Sequence changes in a nanobody against a bacterial antibiotic biosynthesis monooxygenase

Target sequence: MIVRTWIGRAPQENADAYVSFLEGKVFKDIRDINGYHGAYVLRRLINGNNDVEFLVITFWKSMEAIHKFAGDDPTVAIVEDEARALLSTFDEHVKHYDVLYSPGSIKK

Starting nanobody (VHH): EVQLQASGGGFVQPGGSLRLSCAASGATFDGSLMGWFRQAPGKEREFVSAISVKSDDSHYYADSVKGRFTISRDNSKNTVYLQMNSLRAEDTATYYCAWMPKASRGKRKNYWGQGTQVTVSS

In silico complex, binder last:
């Protein structure tokens, strides 16, 4: 199991729109890729400005599966025009982590 | 100069419908979103719906309005519409049209129209 992580930041006023975009487009497009095992979208408020930080975590069976989503260089982030309209800043590259421990399902 | 003119608000009973319109001038649709936000008294402004200006016209909705509200666009008039059906008291708010151009050089700004009031009460 491999975790793919990405961070972006949006103005607070755009935060809900960004989550709606992820649900309605990004996660809809990837849900049927063989080897995709789901996602979490995490947020935190950043003190001292009006931005919200998002940590997007996707779960994958293998790097082969990630290549089907991300192409030849899987470390390059896929940031669509709609995301660029909503975000202030974002990672241009992603990180992949091997999962060494999982407690099983997290309560919905 | 970007100008957004929102209209179509009013008073309606629960279960009723309204259609909001937002005409934009001075805006370009190059990789941007247009949409609707709302603000009730004592609450922060919240997202309602947005539409992508790409050729596929992708649509996005807040969970609270899915299945009840429909966003659409007339590119020939630079106008977006919000059809609001099955209205509830919690939909009472000032509704703002927004244009959200994609960021340039780390700067981004939403452009806002004047609000139009929607009141849902028996």
């Amino acid at each position: 199991m491999i975790v793919r992580t990405w961070i972006g930041r949006a103005p607070q006023e755009n935060a809900d729109a960004y989550v709606s975009f992820l649900e309605g487009k990004v996660f809809k497009d990837i849900r049927d890729i063989n080897g995709y095992h789901g996602a979490y979208v995490l947020r935190r408020l950043i003190n001292g400005n009006n931005d919200v930080e998002f940590l997007v975590i996707t779960f994958w069976k293998s790097m082969e599966a990630i290549h089907k989503f991300a192409g030849d260089d899987p470390t390059v982030a896929i940031v669509e025009d709609e995301a660029r309209a909503l975000l202030s800043t974002f990672d241009e590259h992603v990180k992949h982590y091997d999962v060494l421990y999982s407690p099983g399902s997290i309560k919905k | 100069e970007v100008q957004l003119q929102a209209s179509g608000g009013g008073f309606v009973q629960p279960g009723g419908s309204l259609r909001l319109s937002c005409a934009a001038s001075g805006a370009t649709f190059d990789g941007s979103l247009m949409g609707w936000f709302r603000q009730a008294p004592g609450k922060e402004r919240e997202f309602v719906s947005a539409i992508s200006v790409k050729s596929d016209d992708s649509h996005y909705y807040a969970d609270s309005v899915k299945g009840r509200f429909t966003i659409s666009r007339d590119n020939s008039k630079n106008t977006v519409y919000l059809q609001m059906n099955s209205l509830r008291a919690e939909d009472t708010a000032t509704y703002y049209c927004a244009w959200m151009p994609k960021a340039s050089r780390g700067k981004r700004k939403n452009y806002w129209g004047q609000g139009t009031q929607v009141t849902v009460s028996s």

The site on the monooxygenase comprised two largely helical stretches, E13 to K25 and D81 to L86, bordered by P11, L87, S88 and T89. It mixed acidic side chains with a small hydrophobic patch around A85 and L86. Residues are numbered sequentially along each chain, not by an antibody scheme, and all changes were in the binder. Structures and effects alike were computational: a prediction, not an assay, decided each outcome. Each mutant was made from and compared with the reference, the best design up to that point.

1. L33->F/A103->N changed a CDR1 leucine that lay against target E82, A85 and L86, and a CDR3 alanine that shared a backbone hydrogen bond with target R84. The mutant was predicted to underperform the reference by a wide margin. It could not be placed reliably on the target. The larger ring may have crowded the helix, but neither change was isolated.

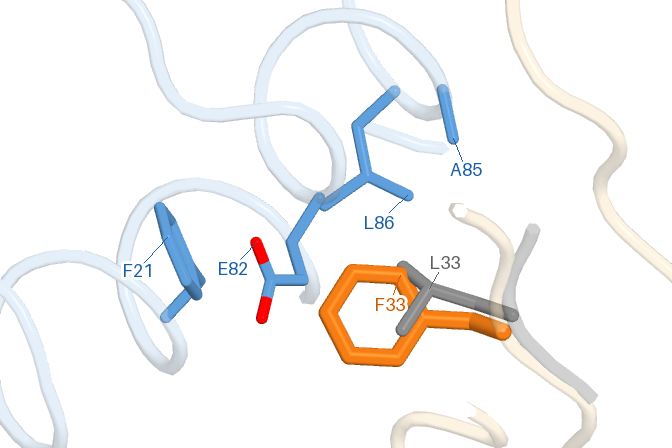
L33->F near target F21, E82, A85 and L86, with the old side chain gray, the new one orange and target residues blue. Each close-up shows one of several predicted models, with close polar atoms joined by dashes; the description keeps to bonds found in a majority of the models.

2. N110->E replaced a CDR3 amide that hydrogen-bonded to target E13 and N14. Predicted affinity came out far behind the reference, with no dependable binding geometry. A carboxylate here would probably be repelled by E13 and could not donate hydrogen bonds as the amide had.

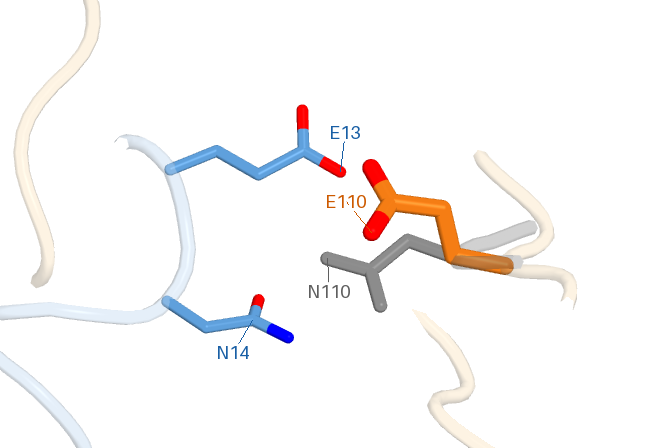
N110->E, overlaid on the reference pose, beside target E13 and N14.

3. L33->F/P101->L altered the leucine facing target E82, A85 and L86, and a CDR3 proline that grazed A85. Modelled engagement was greatly reduced, and the pose was uncertain. Phenylalanine was shared with mutant 1, which suggested, without proving, limited room at position 33.

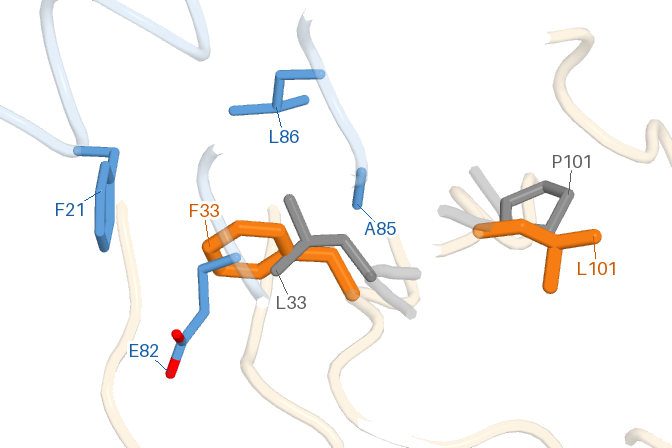
L33->F/P101->L with target F21, E82, A85 and L86.

4. G31->A/S52->T changed a CDR1 glycine that brushed target D81 and A85, and a CDR2 serine hydrogen-bonded to target E82. Binding was predicted to be much weaker, and no reliable complex emerged. Each change added just a methyl group, so tight spacing or backbone preferences may have mattered.

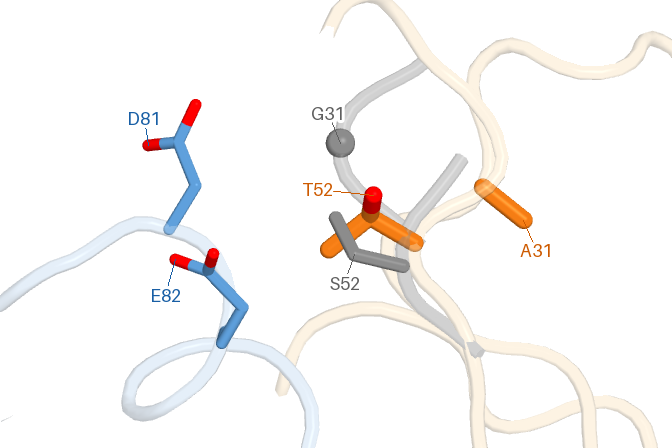
G31->A/S52->T near target D81 and E82.

5. L33->S/M100->Q replaced the leucine contacting target E82, A85 and L86, and a CDR3 methionine lightly touching target N14, A85 and L86. The pair was expected to lower affinity sharply. The pose was unresolved, but two polar replacements plausibly left the hydrophobic patch poorly covered.

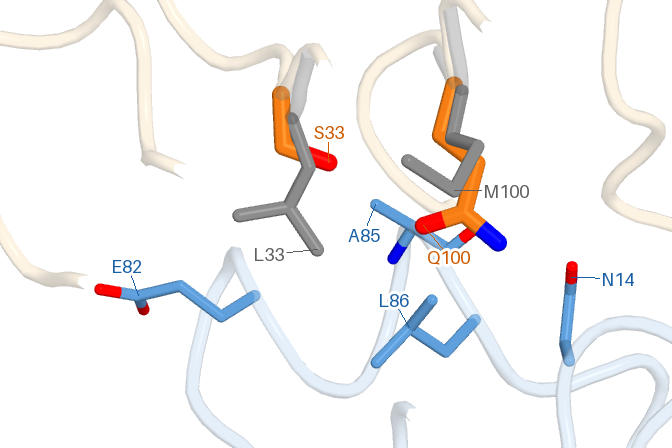
L33->S/M100->Q, overlaid on the reference pose, with target N14, E82, A85 and L86.

6. G31->E/N110->F changed the glycine near target D81 and A85, and the asparagine bonded to target E13 and N14. The modelled binder fell far short of the reference and had no trustworthy placement. An acid near D81 or the loss of the amide could have been responsible.

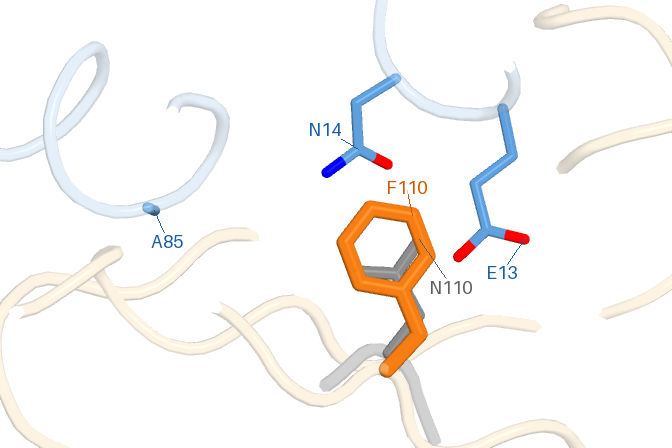
N110->F, overlaid on the reference pose, with target E13, N14 and A85.

7. M100->W/N110->R enlarged the methionine skirting target N14, A85 and L86, and the asparagine partnering target E13 and N14. Computed affinity came out well behind the reference, without a settled pose. Although arginine could in principle pair with E13, the added bulk may not have fitted.

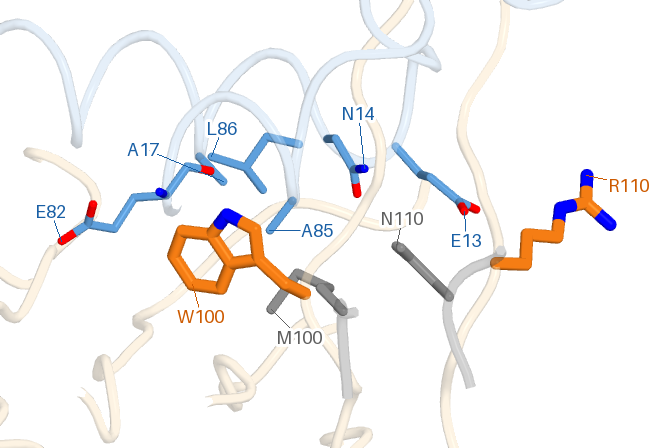
M100->W/N110->R, overlaid on the reference pose, near target E13, N14, A85 and L86.

8. M100->F/R108->I changed the same methionine and a CDR3 arginine that hydrogen-bonded to the backbone of target A85 and lay along A85, L86 and L87. Predicted engagement dropped steeply. No dependable structure showed whether aromatic bulk or the lost arginine contacts mattered more.

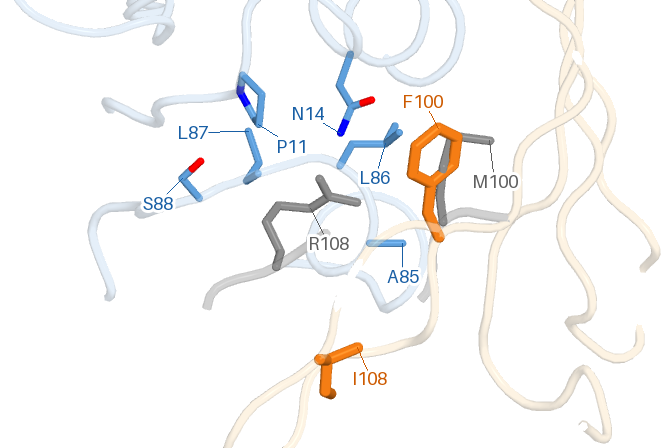
M100->F/R108->I, overlaid on the reference pose, with target P11, N14 and A85 to S88.

9. N110->Q lengthened the side chain bonded to target E13 and N14 by one methylene. Predicted binding improved, and the mutant became the reference. Q110 kept only the bond to N14. Binder K102 gained packing against target D81, while binder L33 and R108 lost theirs against target A85 and L87, respectively. These contacts did not clearly explain the gain, but the contrast with the similarly sized glutamate pointed to a preference for a neutral amide.

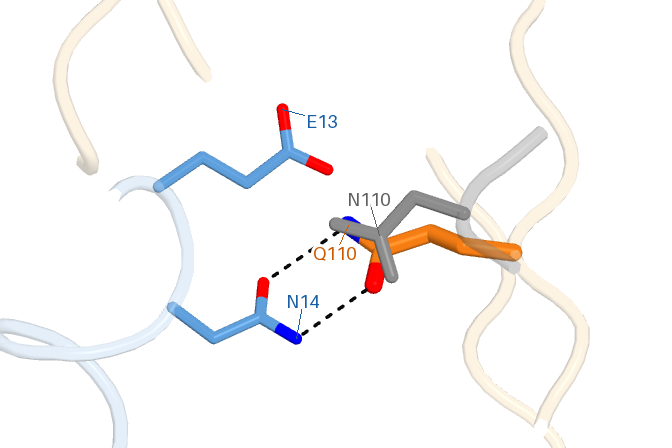
N110->Q beside target E13 and N14.

10. S32->V/S52->N changed a CDR1 serine with no consistent target contact and the serine bonded to target E82. The pair was expected to raise affinity and was carried forward. V32 rested against target D81, E82 and A85, while N52 kept the hydrogen bond to E82. Binder Y60 gained its own bond to E82 but lost contact with target G24, and binder K102 lost its packing against D81. The valine's new contact surface was a plausible cause, although the changes were not separated.

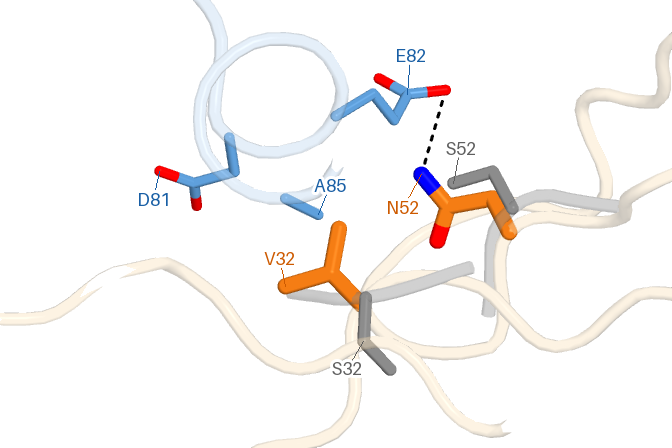
S32->V/S52->N with target D81, E82 and A85.

11. P101->A/R108->I replaced the proline grazing target A85 and the arginine, which now lay against target P11 and L86. The mutant was predicted to outperform the reference and took its place. I108 contacted target P11, L87 and S88, A101 only brushed target R84 and A85, and binder K54 gained packing against target D81. Isoleucine may have suited this partly nonpolar edge. Its presence in mutant 8 suggested that the loss there arose from M100->F or the different background.

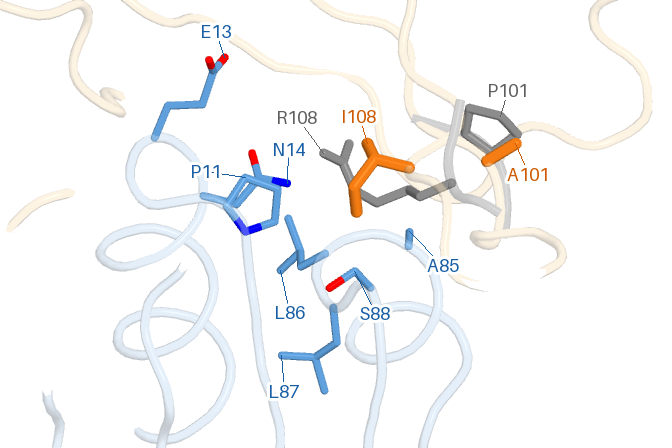
P101->A/R108->I with target P11, E13, N14 and A85 to S88.

12. L33->Y/I108->K changed the leucine against target E82 and L86, and the isoleucine against target P11, L87 and S88. Predicted affinity trailed the reference by a long way, and no reliable pose was found. Crowding by another aromatic ring or a charge at the nonpolar edge could have contributed.

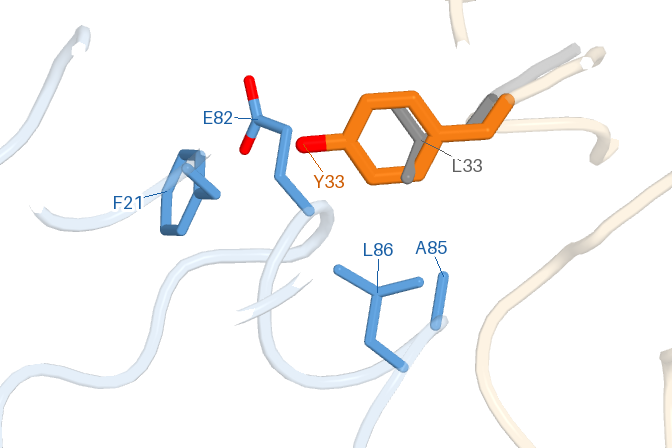
L33->Y near target F21, E82, A85 and L86.

13. K54->P/A103->V replaced a CDR2 lysine, by then salt-bridged to target D81, and the alanine bonded to the backbone of target R84. Modelled engagement was strongly reduced. Neither new residue held a consistent contact, and the bond from binder Y60 to target E82 disappeared, as did some packing by binder V32 and K102. Binder M100 and I108 gained contacts around target A85, which apparently could not offset the lost polar anchors.

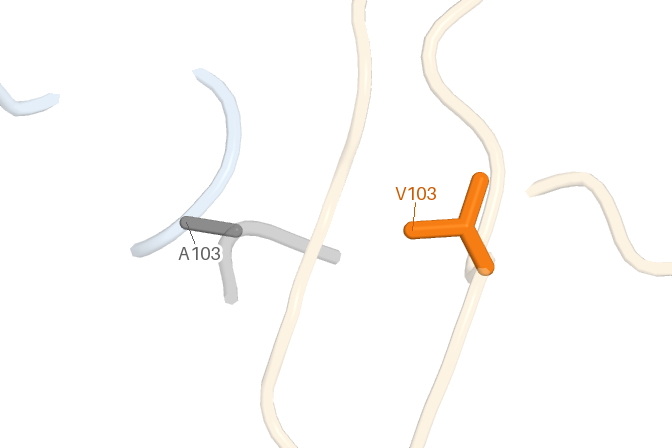
A103->V, with the earlier binder overlaid on the mutant's pose and no target residue near enough to draw.

14. L33->I/N52->T changed the leucine touching target E82 and L86, and the asparagine bonded to E82. Computed binding weakened severely, leaving the pose uncertain. Both replacements branch next to the backbone, a shape that may have fitted poorly at either position.

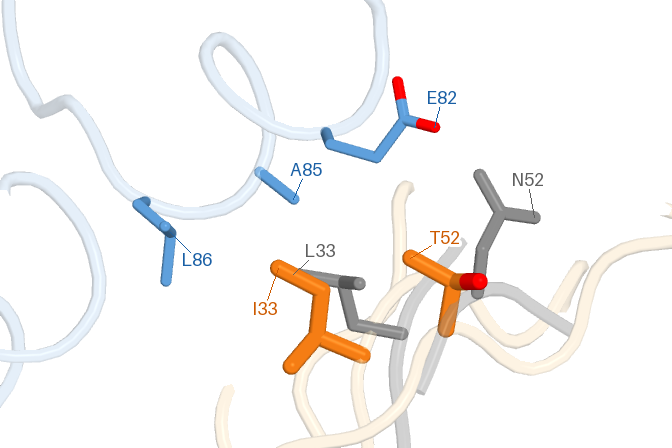
L33->I/N52->T with target E82, A85 and L86.

15. N52->H/K54->R replaced the hydrogen-bond partner of target E82 and the salt-bridge partner of target D81. The pair was expected to lower affinity greatly and gave no dependable complex. Since arginine preserved the positive charge, size or geometry at one of the positions was the likelier problem.

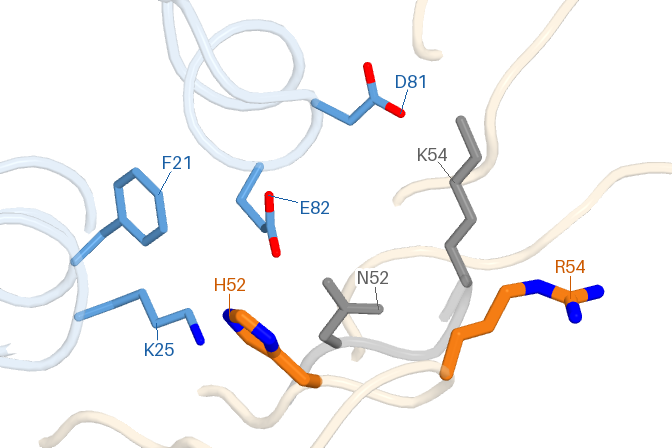
N52->H/K54->R near target F21, K25, D81 and E82.

16. S58->T/G106->V changed a CDR2 serine in marginal contact with target K25 and E82, and a CDR3 glycine that skimmed target S88 and T89. The mutant was predicted to perform far below the reference. T58 still brushed K25, and V106 grazed target R84. The contacts did not explain so large a loss, though the loop may have needed glycine's flexibility.

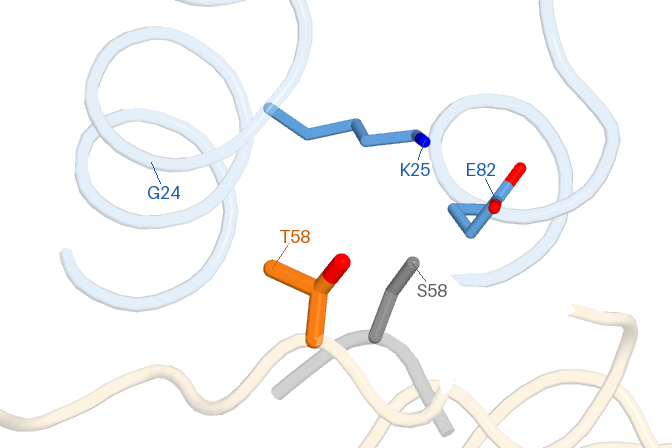
S58->T near target G24, K25 and E82.

17. V32->A/N52->Y shortened the valine against target D81, E82 and A85, and enlarged the residue bonded to E82. Modelled affinity came out far behind the reference, with no reliable placement. Reduced packing and an oversized ring were both plausible causes.

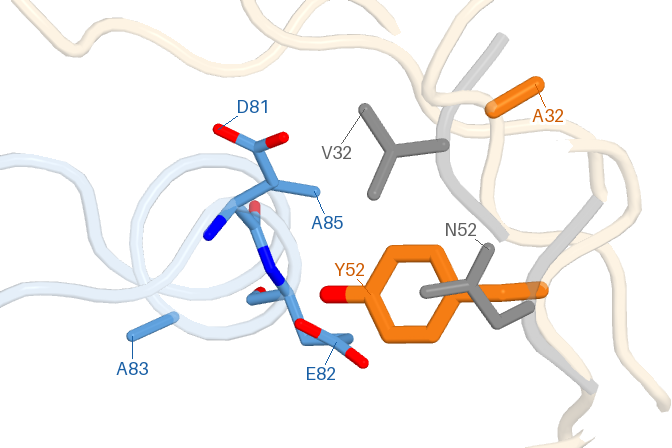
V32->A/N52->Y, overlaid on the reference pose, with target D81, E82, A83 and A85.

The best design was mutant 11, carrying S32->V/S52->N/P101->A/R108->I/N110->Q. It was predicted to bind far better than the starting nanobody, and its interface was modelled with confidence.

Final sequence: EVQLQASGGGFVQPGGSLRLSCAASGATFDGVLMGWFRQAPGKEREFVSAINVKSDDSHYYADSVKGRFTISRDNSKNTVYLQMNSLRAEDTATYYCAWMAKASRGKIKQYWGQGTQVTVSS

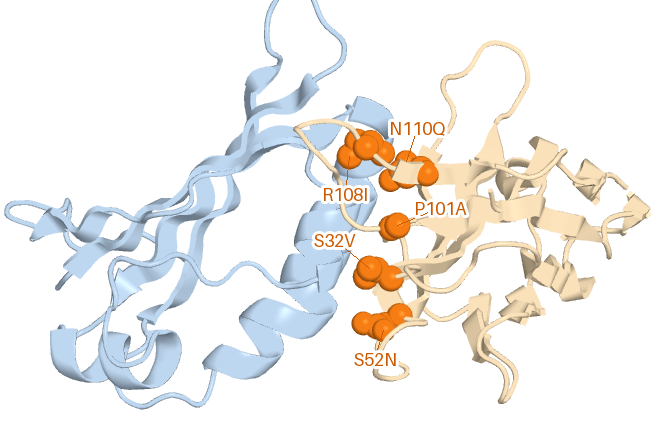
The final complex, with the target pale blue, the binder pale orange and side chains differing from the start as orange spheres.

Along the target's D81 to L86 helix, the predictions favored modest aliphatic side chains surrounded by polar anchors. Binder V32 and L33 supplied packing, N52 and Y60 hydrogen-bonded to target E82, binder K54 and K102 paired with target D81, and the backbone of binder A103 held target R84. They also favored isoleucine at binder position 108, against target P11 and L87 and tested successfully only alongside A101, and a neutral glutamine at 110 facing target N14, the only gain traced to a single change. The unvaried framework covered the other helix, with binder F47 and Y60 packing around target S20, and binder R45 and K66 forming salt bridges to target E13 and E23.

The predictions disfavored an acid at binder position 110. On the weaker evidence of paired changes, they also argued against replacing L33, M100 or the glycines at 31 and 106, placing threonine or a ring at 52, adding bulky residues at 110, and disturbing K54 or A103.